# Fitting a nanobody to a bacterial heme oxygenase

The starting design is a 121-residue nanobody, modelled against a largely helical patch of the biliverdin-producing heme oxygenase from Rhodospirillaceae. Every structure and outcome here is a computer prediction, not a laboratory measurement.

Target sequence: MTVHPDLTASSAAGDEAALSTPDDADRAGGDPVLMARLRAATRDVHDALHEHHALGDLLAPSLGARRYRHILECFDGFLAAAEREVLVPADGWFAANGFHRVSRRYDLARDLTDLREAGAAPPPEPAPERPPGGLGVAPGEGAALGVLYVVEGSRLGGRGLARHLGRALPRSSAMATRFLGSPGVDIGAHWRQVGALINTLGRDPARADAAVGAACAAFSALTAWFDEAP

Starting nanobody: QVQLVESGGGLVQPGGSLRLSCAASGFTFSTHAMTWVRQAPGKGPEWIATIYKDGHINYADSTKGRFTISRDNAKNTLYLQMTSLKPEDTALYYCARGSGLQKLLDGFKYRGPGTQVTVSS

Predicted complex (target, then binder):
């Protein structure tokens, strides 16, 4: 039985269906570049996250504004931990290498404000600022690349979700899709810029190894967090 | 190697019932979300329902209340109980490993060949 072509298309973490690129663009001196390593190493943990029912609720026709607010608050807690523990300490290093990171939490804060002002029920309890047991990642340059991969890769595919939610949520809440939709961002170009940075700074083997470990740990932490705060 | 094989389709009169099965092999069935999709002639695929490893279920509005997804992890089998069938339910029905999120992003990595359901007088 042949697997359907759509089922075998590009599957980088959270990305849109990327056009295929030549395999030799993913190699330097016969070794895979860090982006290729990250994509391969995170495939199973990424798929496990995507099979979590908390994320499936984003597509459910019965999704209400209260459940959507809760899901966004969960993402915000994870991002707060990822940014505070790993990405913010590395922002100077990113900037020195031409990458000016914009916090993903800015759009989340605006979405959450809009949900509250549109009358979404207040959460019974705010989500924790970080996943249970912490992120599980020691800070450092390699970890920063791995966590950057996960956090910026979460933009991929989000526009399809944002369009769906704009139709599915009550109209008073339908504007709260900035986190998923990345308005004003050329997602393809942004992702290529992130990939170029990661490949350039990931040439050091110890840094690359740390990045791979950190990306896997970040995906696993987010999945474990949803398992404990469904 | 992942395999999914559907059965239980056929010809049924409007108002009738059918129970579809999907036999799974080549992976640990109990740890994966499983999905039913249908595709009518000349139309795109339509998500019907997903059942998650913890038993959580999401249904599409079009079939809610008439279709019931279930799983038997001991038998590695996914089910779709269909009732009150209408001519509009005529389609190829297939199971897939994964959730509706994976369908949205890039389709399902693993799906079966499908079983035909035809609702006609």
């Amino acid at each position: 039985m042949t697997v359907h072509p759509d089922l075998t298309a590009s599957s980088a973490a959270g990305d849109e269906a990327a056009l295929s690129t030549p395999d030799d663009a993913d190699r330097a001196g016969g070794d895979p570049v860090l982006m290729a390593r990250l994509r391969a190493a995170t495939r199973d943990v990424h798929d496990a996250l995507h099979e979590h029912h908390a994320l499936g609720d984003l597509l459910a026709p019965s999704l209400g504004a209260r459940r959507y607010r809760h899901i966004l608050e969960c993402f915000d807690g994870f991002l707060a931990a990822a940014e505070r523990e790993v990405l913010v300490p590395a922002d100077g290093w990113f900037a020195a290498n031409g990458f000016h990171r914009v916090s993903r939490r800015y759009d989340l804060a605006r979405d959450l404000t809009d949900l509250r002002e549109a009358g979404a029920a207040p959460p019974p309890e705010p989500a924790p600022e970080r996943p249970p047991g912490g992120l599980g990642v020691a800070p450092g340059e390699g970890a920063a690349l791995g966590v950057l991969y996960v956090v910026e890769g979460s933009r991929l595919g989000g526009r399809g979700l944002a369009r769906h939610l704009g139709r599915a949520l009550p109209r008073s809440s339908a504007m709260a899709t900035r986190f998923l939709g990345s308005p004003g961002v050329d997602i393809g170009a942004h992702w290529r810029q992130v990939g170029a940075l990661i490949n350039t700074l990931g040439r050091d083997p110890a840094r690359a190894d740390a990045a791979v470990g950190a990306a896997c740990a970040a995906f696993s932490a987010l999945t474990a967090w949803f398992d404990e705060a469904p | 190697q992942v395999q999914l094989v559907e059965s239980g389709g056929g010809l049924v009169q409007p108002g009738g019932s059918l129970r579809l099965s999907c036999a799974a092999s080549g992976f640990t069935f109990s740890t994966h979300a499983m999905t039913w999709v249908r595709q009518a002639p000349g139309k795109g695929p339509e998500w019907i329902a997903t059942i998650y490893k913890d038993g959580h279920i999401n249904y599409a509005d079009s079939t809610k209340g008439r279709f019931t997804i279930s799983r038997d992890n001991a038998k590695n089998t996914l089910y779709l109980q269909m009732t009150s069938l209408k001519p509009e339910d005529t389609a190829l029905y297939y199971c897939a490993r994964g959730s509706g999120l994976q369908k949205l992003l890039d389709g399902f990595k693993y799906r079966g060949p499908g079983t035909q359901v035809t609702v006609s007088s």

Residues are numbered sequentially along each chain, not by an antibody scheme. All three of the nanobody's binding loops, or CDRs, reach the target. In CDR1, His32 and the backbone of Ala33 hydrogen-bond to the target's Glu51. In CDR2, Tyr52 lies against target Glu51, His52 and His53, while Asp54 hydrogen-bonds to target His53, and His56 and Asn58 to target Asp57. Framework residues Trp47 and Asp61 rest on target Pro61.

In CDR3, Ser99 hydrogen-bonds to the backbone of target His50, and Gln102 touches target His50 and Glu51. Leu101, Leu104 and Leu105 together cover the target's His50, Leu55, Leu59, Gly157 and Leu161. The binder's Lys109 sits near another positive charge, target Arg43.

Trial 1. If the binder changes leucine 104 to phenylalanine and aspartate 106 to glycine, is the complex predicted to be more or less stable? Result: More stable, and this variant becomes the current lead. Leu104 touches the target's Leu59 and Leu161. Phe104 keeps both and also reaches target Gly160 and His164, so the broad ring plausibly covers more of this helical surface. The pose shifts, and binder Leu101 leaves target His50. Position 106 has no lasting contact in either form, but glycine could change how the loop bends, so this trial cannot divide the credit.

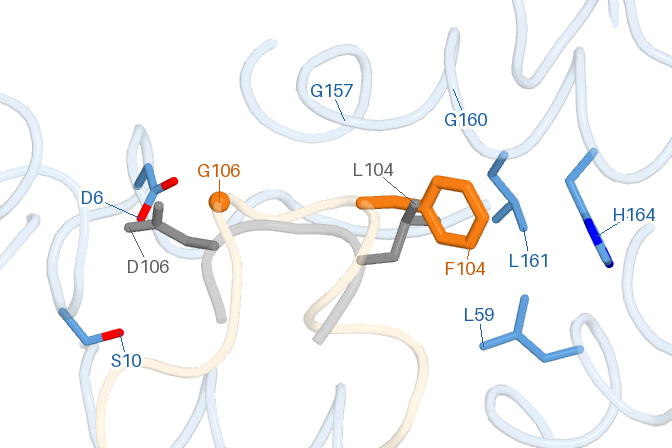
Leucine 104 to phenylalanine and aspartate 106 to glycine, with old side chains in gray, new ones in orange, and target residues including Leu59, Gly160, Leu161 and His164 in blue. The close-ups each come from a single predicted structure, whose polar contacts are dashed; some don't hold up in repeat predictions, and the text doesn't count them.

Trial 2. Is there any predicted binding benefit from histidine 56 to threonine with glutamine 102 to tryptophan? Result: None, the pair is a large liability. Binder Thr56 still touches target His53 but lacks the histidine's hydrogen bond to target Asp57, perhaps because it is too short. Gln102 has no consistent contact in the current lead, and the bulky tryptophan only grazes target Glu16. The pose moves, and either substitution could be responsible.

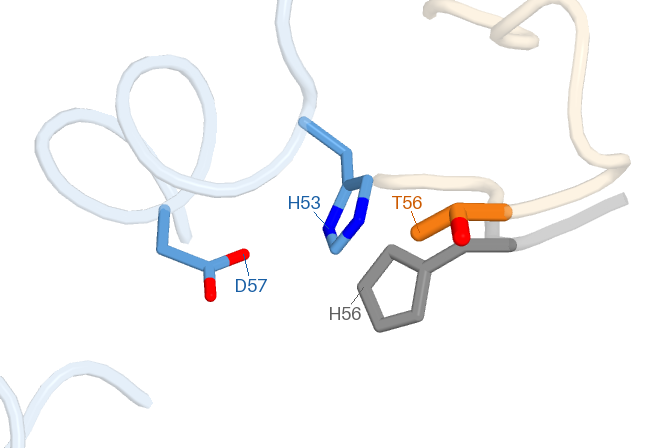
Histidine 56 to threonine, beside target His53 and Asp57.

Trial 3. Can a variant with glutamine 102 to methionine and phenylalanine 104 to serine out-bind the current lead in the model? Result: No, it falls far short. The small, polar Ser104 keeps none of the ring's contacts, and Met102 merely brushes target Leu7. In the altered pose, binder Trp47 meets target Pro61, while binder Leu105 loses target His50. Uncovering the target's leucines is a likely cost, though the methionine may contribute.

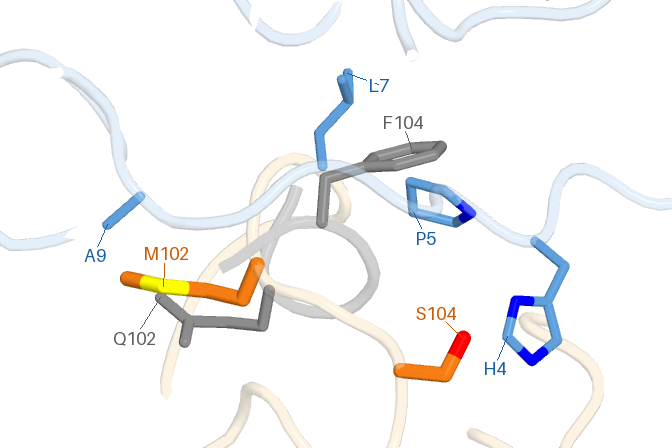
Glutamine 102 to methionine and phenylalanine 104 to serine, with the old binder laid onto the new pose near target His4, Pro5, Leu7 and Ala9.

Trial 4. Is glycine 100 to asparagine predicted to improve on the current lead? Result: Yes, an improvement, and it is carried forward. Gly100 makes only glancing contact with target Leu59. Asn100 settles against target Gly56 and hydrogen-bonds to its backbone. A glycine leaves its backbone accessible, which probably makes it a good partner for a short amide side chain. Nearby, binder Leu101 and Gln102 regain target His50, and binder Leu105 moves from that histidine to target Gly157.

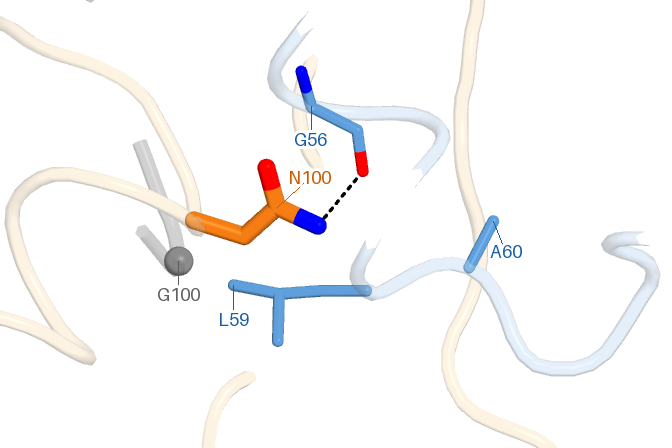
Glycine 100 to asparagine, with target Gly56, Leu59 and Ala60.

Trial 5. With alanine 33 to leucine and glycine 98 to serine, is the modelled complex more or less stable? Result: Much less stable. Both positions keep their contacts with target Glu51, but the pose changes around them. Binder Ser99 loses its hydrogen bond to the backbone of target His50, Asn100 swaps target Gly56 for that backbone as its bonding partner, and Leu101 leaves target Leu55. Extra bulk at one or both sites seems to push CDR3 out of position.

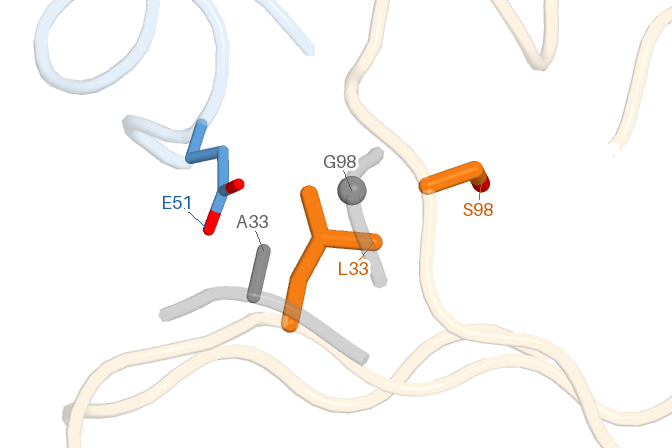
Alanine 33 to leucine and glycine 98 to serine, next to target Glu51.

Trial 6. Does leucine 101 to proline bring any predicted binding benefit? Result: None, it is a severe liability. Leu101 nestles among the target's His50, Leu55, Leu59 and Leu161. The proline variant cannot be placed reliably, so there are no new contacts to read. Proline has less reach, restricts the backbone and lacks an amide hydrogen, any of which could upset this loop.

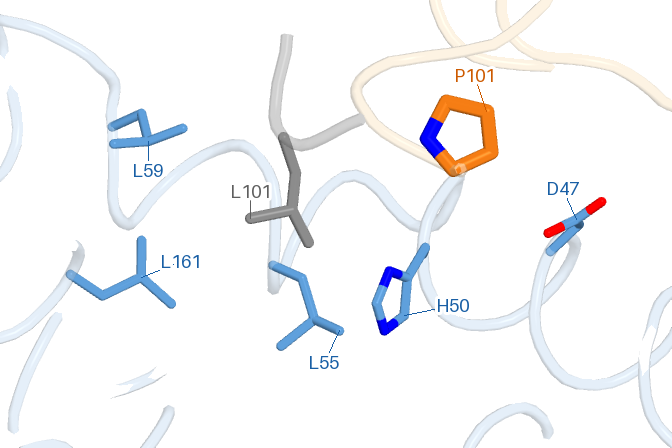
Leucine 101 to proline, laid onto the earlier design's pose among target Asp47, His50, Leu55, Leu59 and Leu161.

Trial 7. Is a variant with asparagine 100 to glycine and glycine 106 to aspartate expected to out-bind the current lead? Result: No, it falls short. Both substitutions restore starting residues. The hydrogen bond to target Gly56 disappears, binder Leu101 and Gln102 lose target His50, and Phe104 loses target Leu59, although Leu105 returns to target His50. Asp106 again finds no steady partner. This agrees with the value of Asn100 in trial 4, but leaves the role of position 106 open.

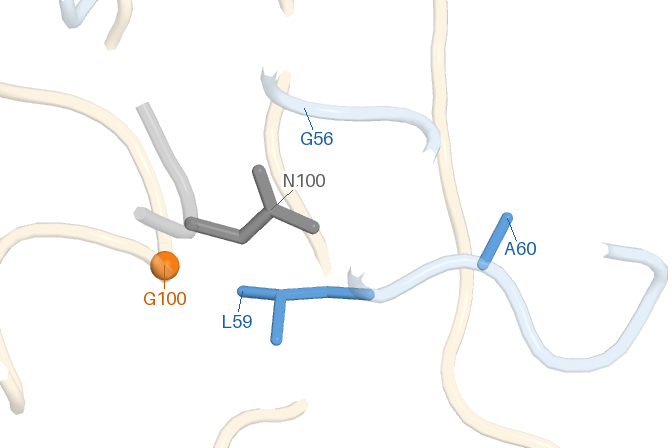
Asparagine 100 to glycine, with target Gly56, Leu59 and Ala60.

Trial 8. Does the model rate glycine 107 to histidine as an improvement? Result: No, roughly equal, and the current lead keeps its glycine. Neither residue holds a contact with the target. This part of CDR3 apparently has room for a ring but gives it nothing useful to do.

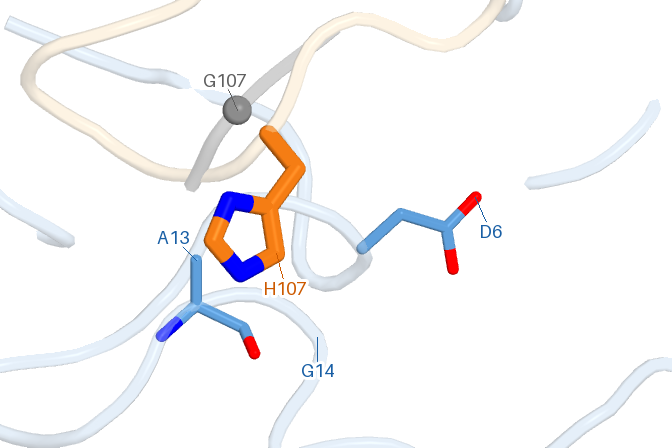
Glycine 107 to histidine, with target Asp6, Ala13 and Gly14.

Trial 9. Would leucine 101 to threonine make the predicted complex more or less stable? Result: Less stable. Thr101 hydrogen-bonds to both the backbone and side chain of target His50 and still touches target Leu55 and Leu59, but it no longer reaches Leu161. As the pose adjusts, binder Asn100 and Lys103 meet target Leu59, Gln102 loses target His50, and Leu105 trades target Gly157 for His46. The new hydrogen bonds apparently cannot replace a leucine's fit in this mostly hydrophobic spot.

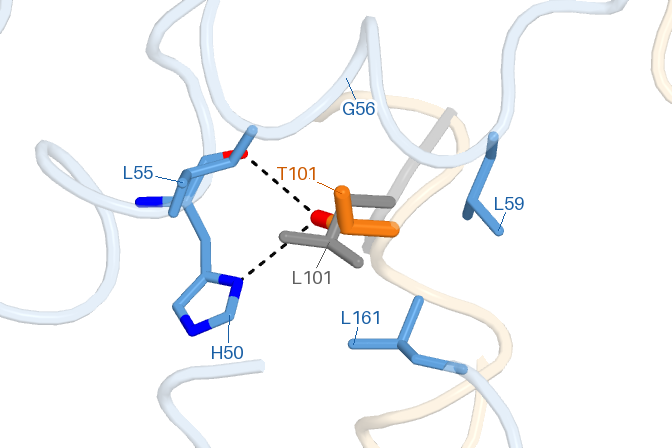
Leucine 101 to threonine, among target His50, Leu55, Gly56, Leu59 and Leu161.

Trial 10. Any computed binding benefit from tyrosine 52 to histidine with serine 99 to aspartate? Result: None, together they are a major liability. In the current lead, binder Tyr52 spans target Glu51, His52 and His53, and Ser99 bonds to the backbone of target His50. The variant yields no trustworthy pose. A smaller ring may cover less surface, and aspartate may be repelled by target Glu51, but neither idea is tested separately.

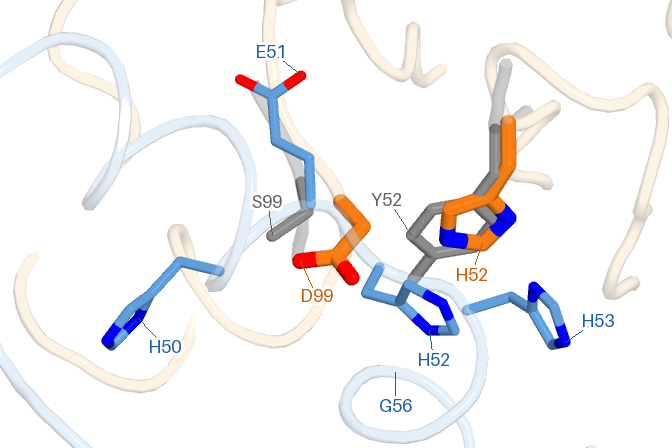
Binder tyrosine 52 to histidine and serine 99 to aspartate, with target His50, Glu51, His52, His53 and Gly56.

Trial 11. Can leucine 105 to valine with phenylalanine 108 to leucine beat the current lead's predicted binding? Result: No, it falls well short. Leu105 touches target Gly157, whereas Val105 lies against target Val3 and His50. Binder Asn100 gains target Leu59 but loses its hydrogen bond to target Gly56. Position 108 makes no regular target contact either way, though its ring might support the loop from within. The damage could come from either change.

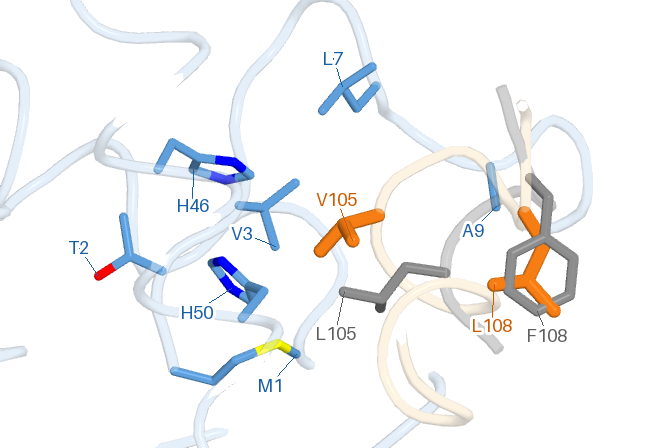
Leucine 105 to valine and phenylalanine 108 to leucine, with target residues including Val3, His46 and His50.

Trial 12. Is glycine 98 to lysine predicted to be an improvement? Result: No, a large step backward. Gly98 only skims target Glu51. A lysine might seem a natural partner for that acidic residue, yet the model finds no convincing placement for the variant. As trial 5 hints, there may be little room for a side chain here.

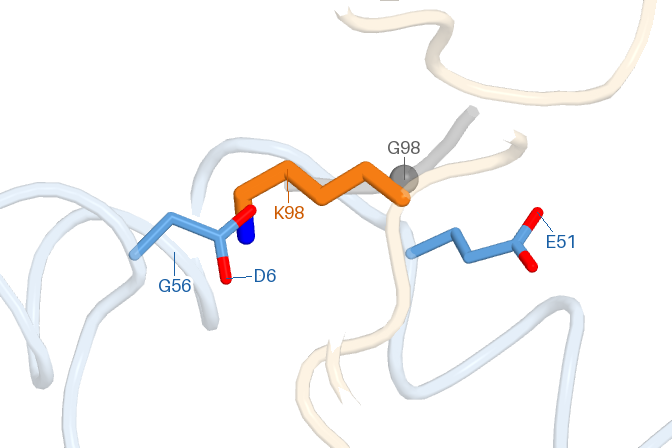
Glycine 98 to lysine, with target Asp6, Glu51 and Gly56.

Trial 13. If alanine 33 to arginine goes into the binder, is the computed complex more or less stable? Result: Far less stable. Ala33 sits against target Glu51 and hydrogen-bonds to it through the backbone. With arginine, no dependable pose emerges. Such a close approach probably cannot accommodate a long side chain, even one of complementary charge.

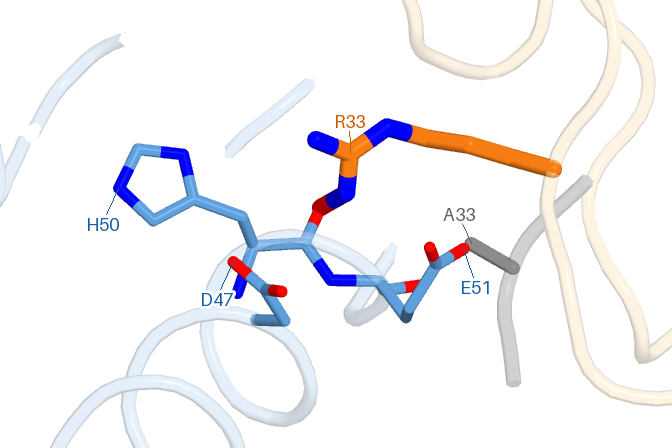
Alanine 33 to arginine, with target Asp47, His50 and Glu51.

Trial 14. Is any binding benefit expected from glycine 98 to histidine? Result: None, it is a heavy liability. His98 hardly engages target Glu51 any more than glycine does, but the binder shifts. Ala33 stops packing against that glutamate, Ser99 loses its bond to target His50, and Asn100 switches its hydrogen bonding from target Gly56 to His50. The rearrangement resembles trial 5 and now follows from position 98 alone, suggesting that the loop needs glycine's small size or backbone freedom.

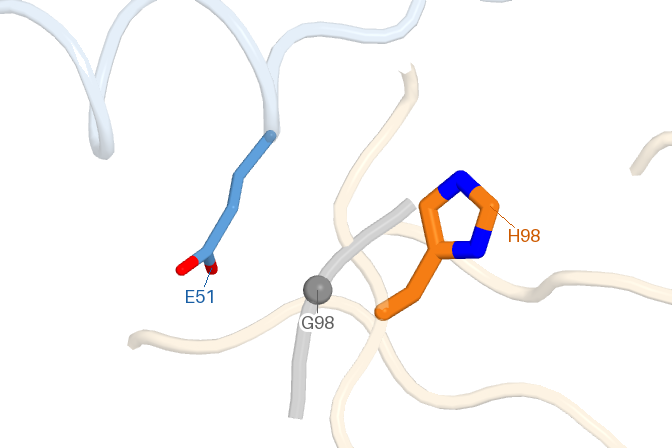
Glycine 98 to histidine, beside target Glu51.

Trial 15. Can the phenylalanine 104 to valine variant out-bind the current lead in the prediction? Result: No, it falls short. Phe104 here covers target Leu59, Gly160 and Leu161, while valine reaches only Leu59. Binder Gln102 also loses target His50. This single substitution suggests that position 104 needs reach as well as hydrophobic character.

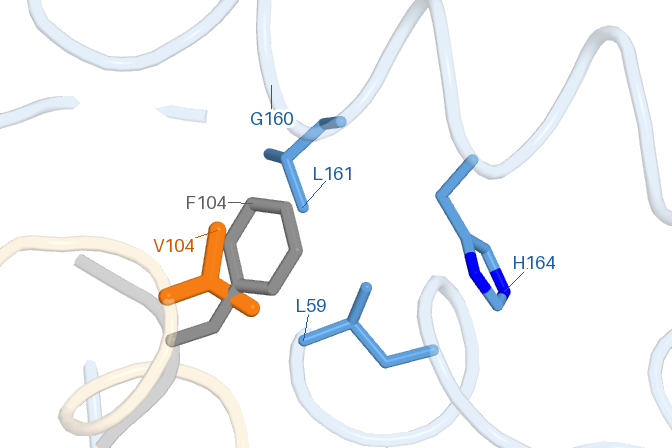
Phenylalanine 104 to valine, with target Leu59, Gly160, Leu161 and His164.

The best design overall is the lead from trial 4, carrying glycine 100 to asparagine, leucine 104 to phenylalanine and aspartate 106 to glycine. It is predicted to be far better than the start, and its interface is modelled with confidence.

Final nanobody: QVQLVESGGGLVQPGGSLRLSCAASGFTFSTHAMTWVRQAPGKGPEWIATIYKDGHINYADSTKGRFTISRDNAKNTLYLQMTSLKPEDTALYYCARGSNLQKFLGGFKYRGPGTQVTVSS

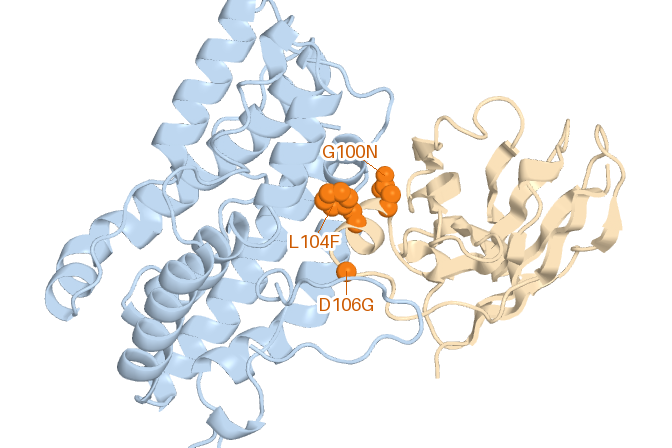
The whole final complex, with the target in pale blue, the binder in pale orange and the side chains that differ from the start as orange spheres.

Against this target, the predictions favor a CDR3 that covers the target's Leu55, Leu59 and Leu161 with sizeable hydrophobic side chains: leucine at binder position 101 and phenylalanine at 104. Beside them, they favor short, neutral polar residues that bond to the target's backbone, Ser99 to His50 and Asn100 to Gly56. The binder's His32, Tyr52, Asp54, His56 and Asn58 supply rings and hydrogen bonds along the target's Glu51 to Asp57 stretch, although, like Ser99, none is tested alone.

The predictions also favor keeping binder Ala33 and Gly98 small, even where a positive charge near target Glu51 looks tempting. They disfavor shortening positions 101 or 104, including the trade of hydrophobic contact for hydrogen bonds at 101, and shrinking Leu105 and Phe108 together. Position 107 tolerates histidine without gain, and the separate worth of Gly106 remains unknown.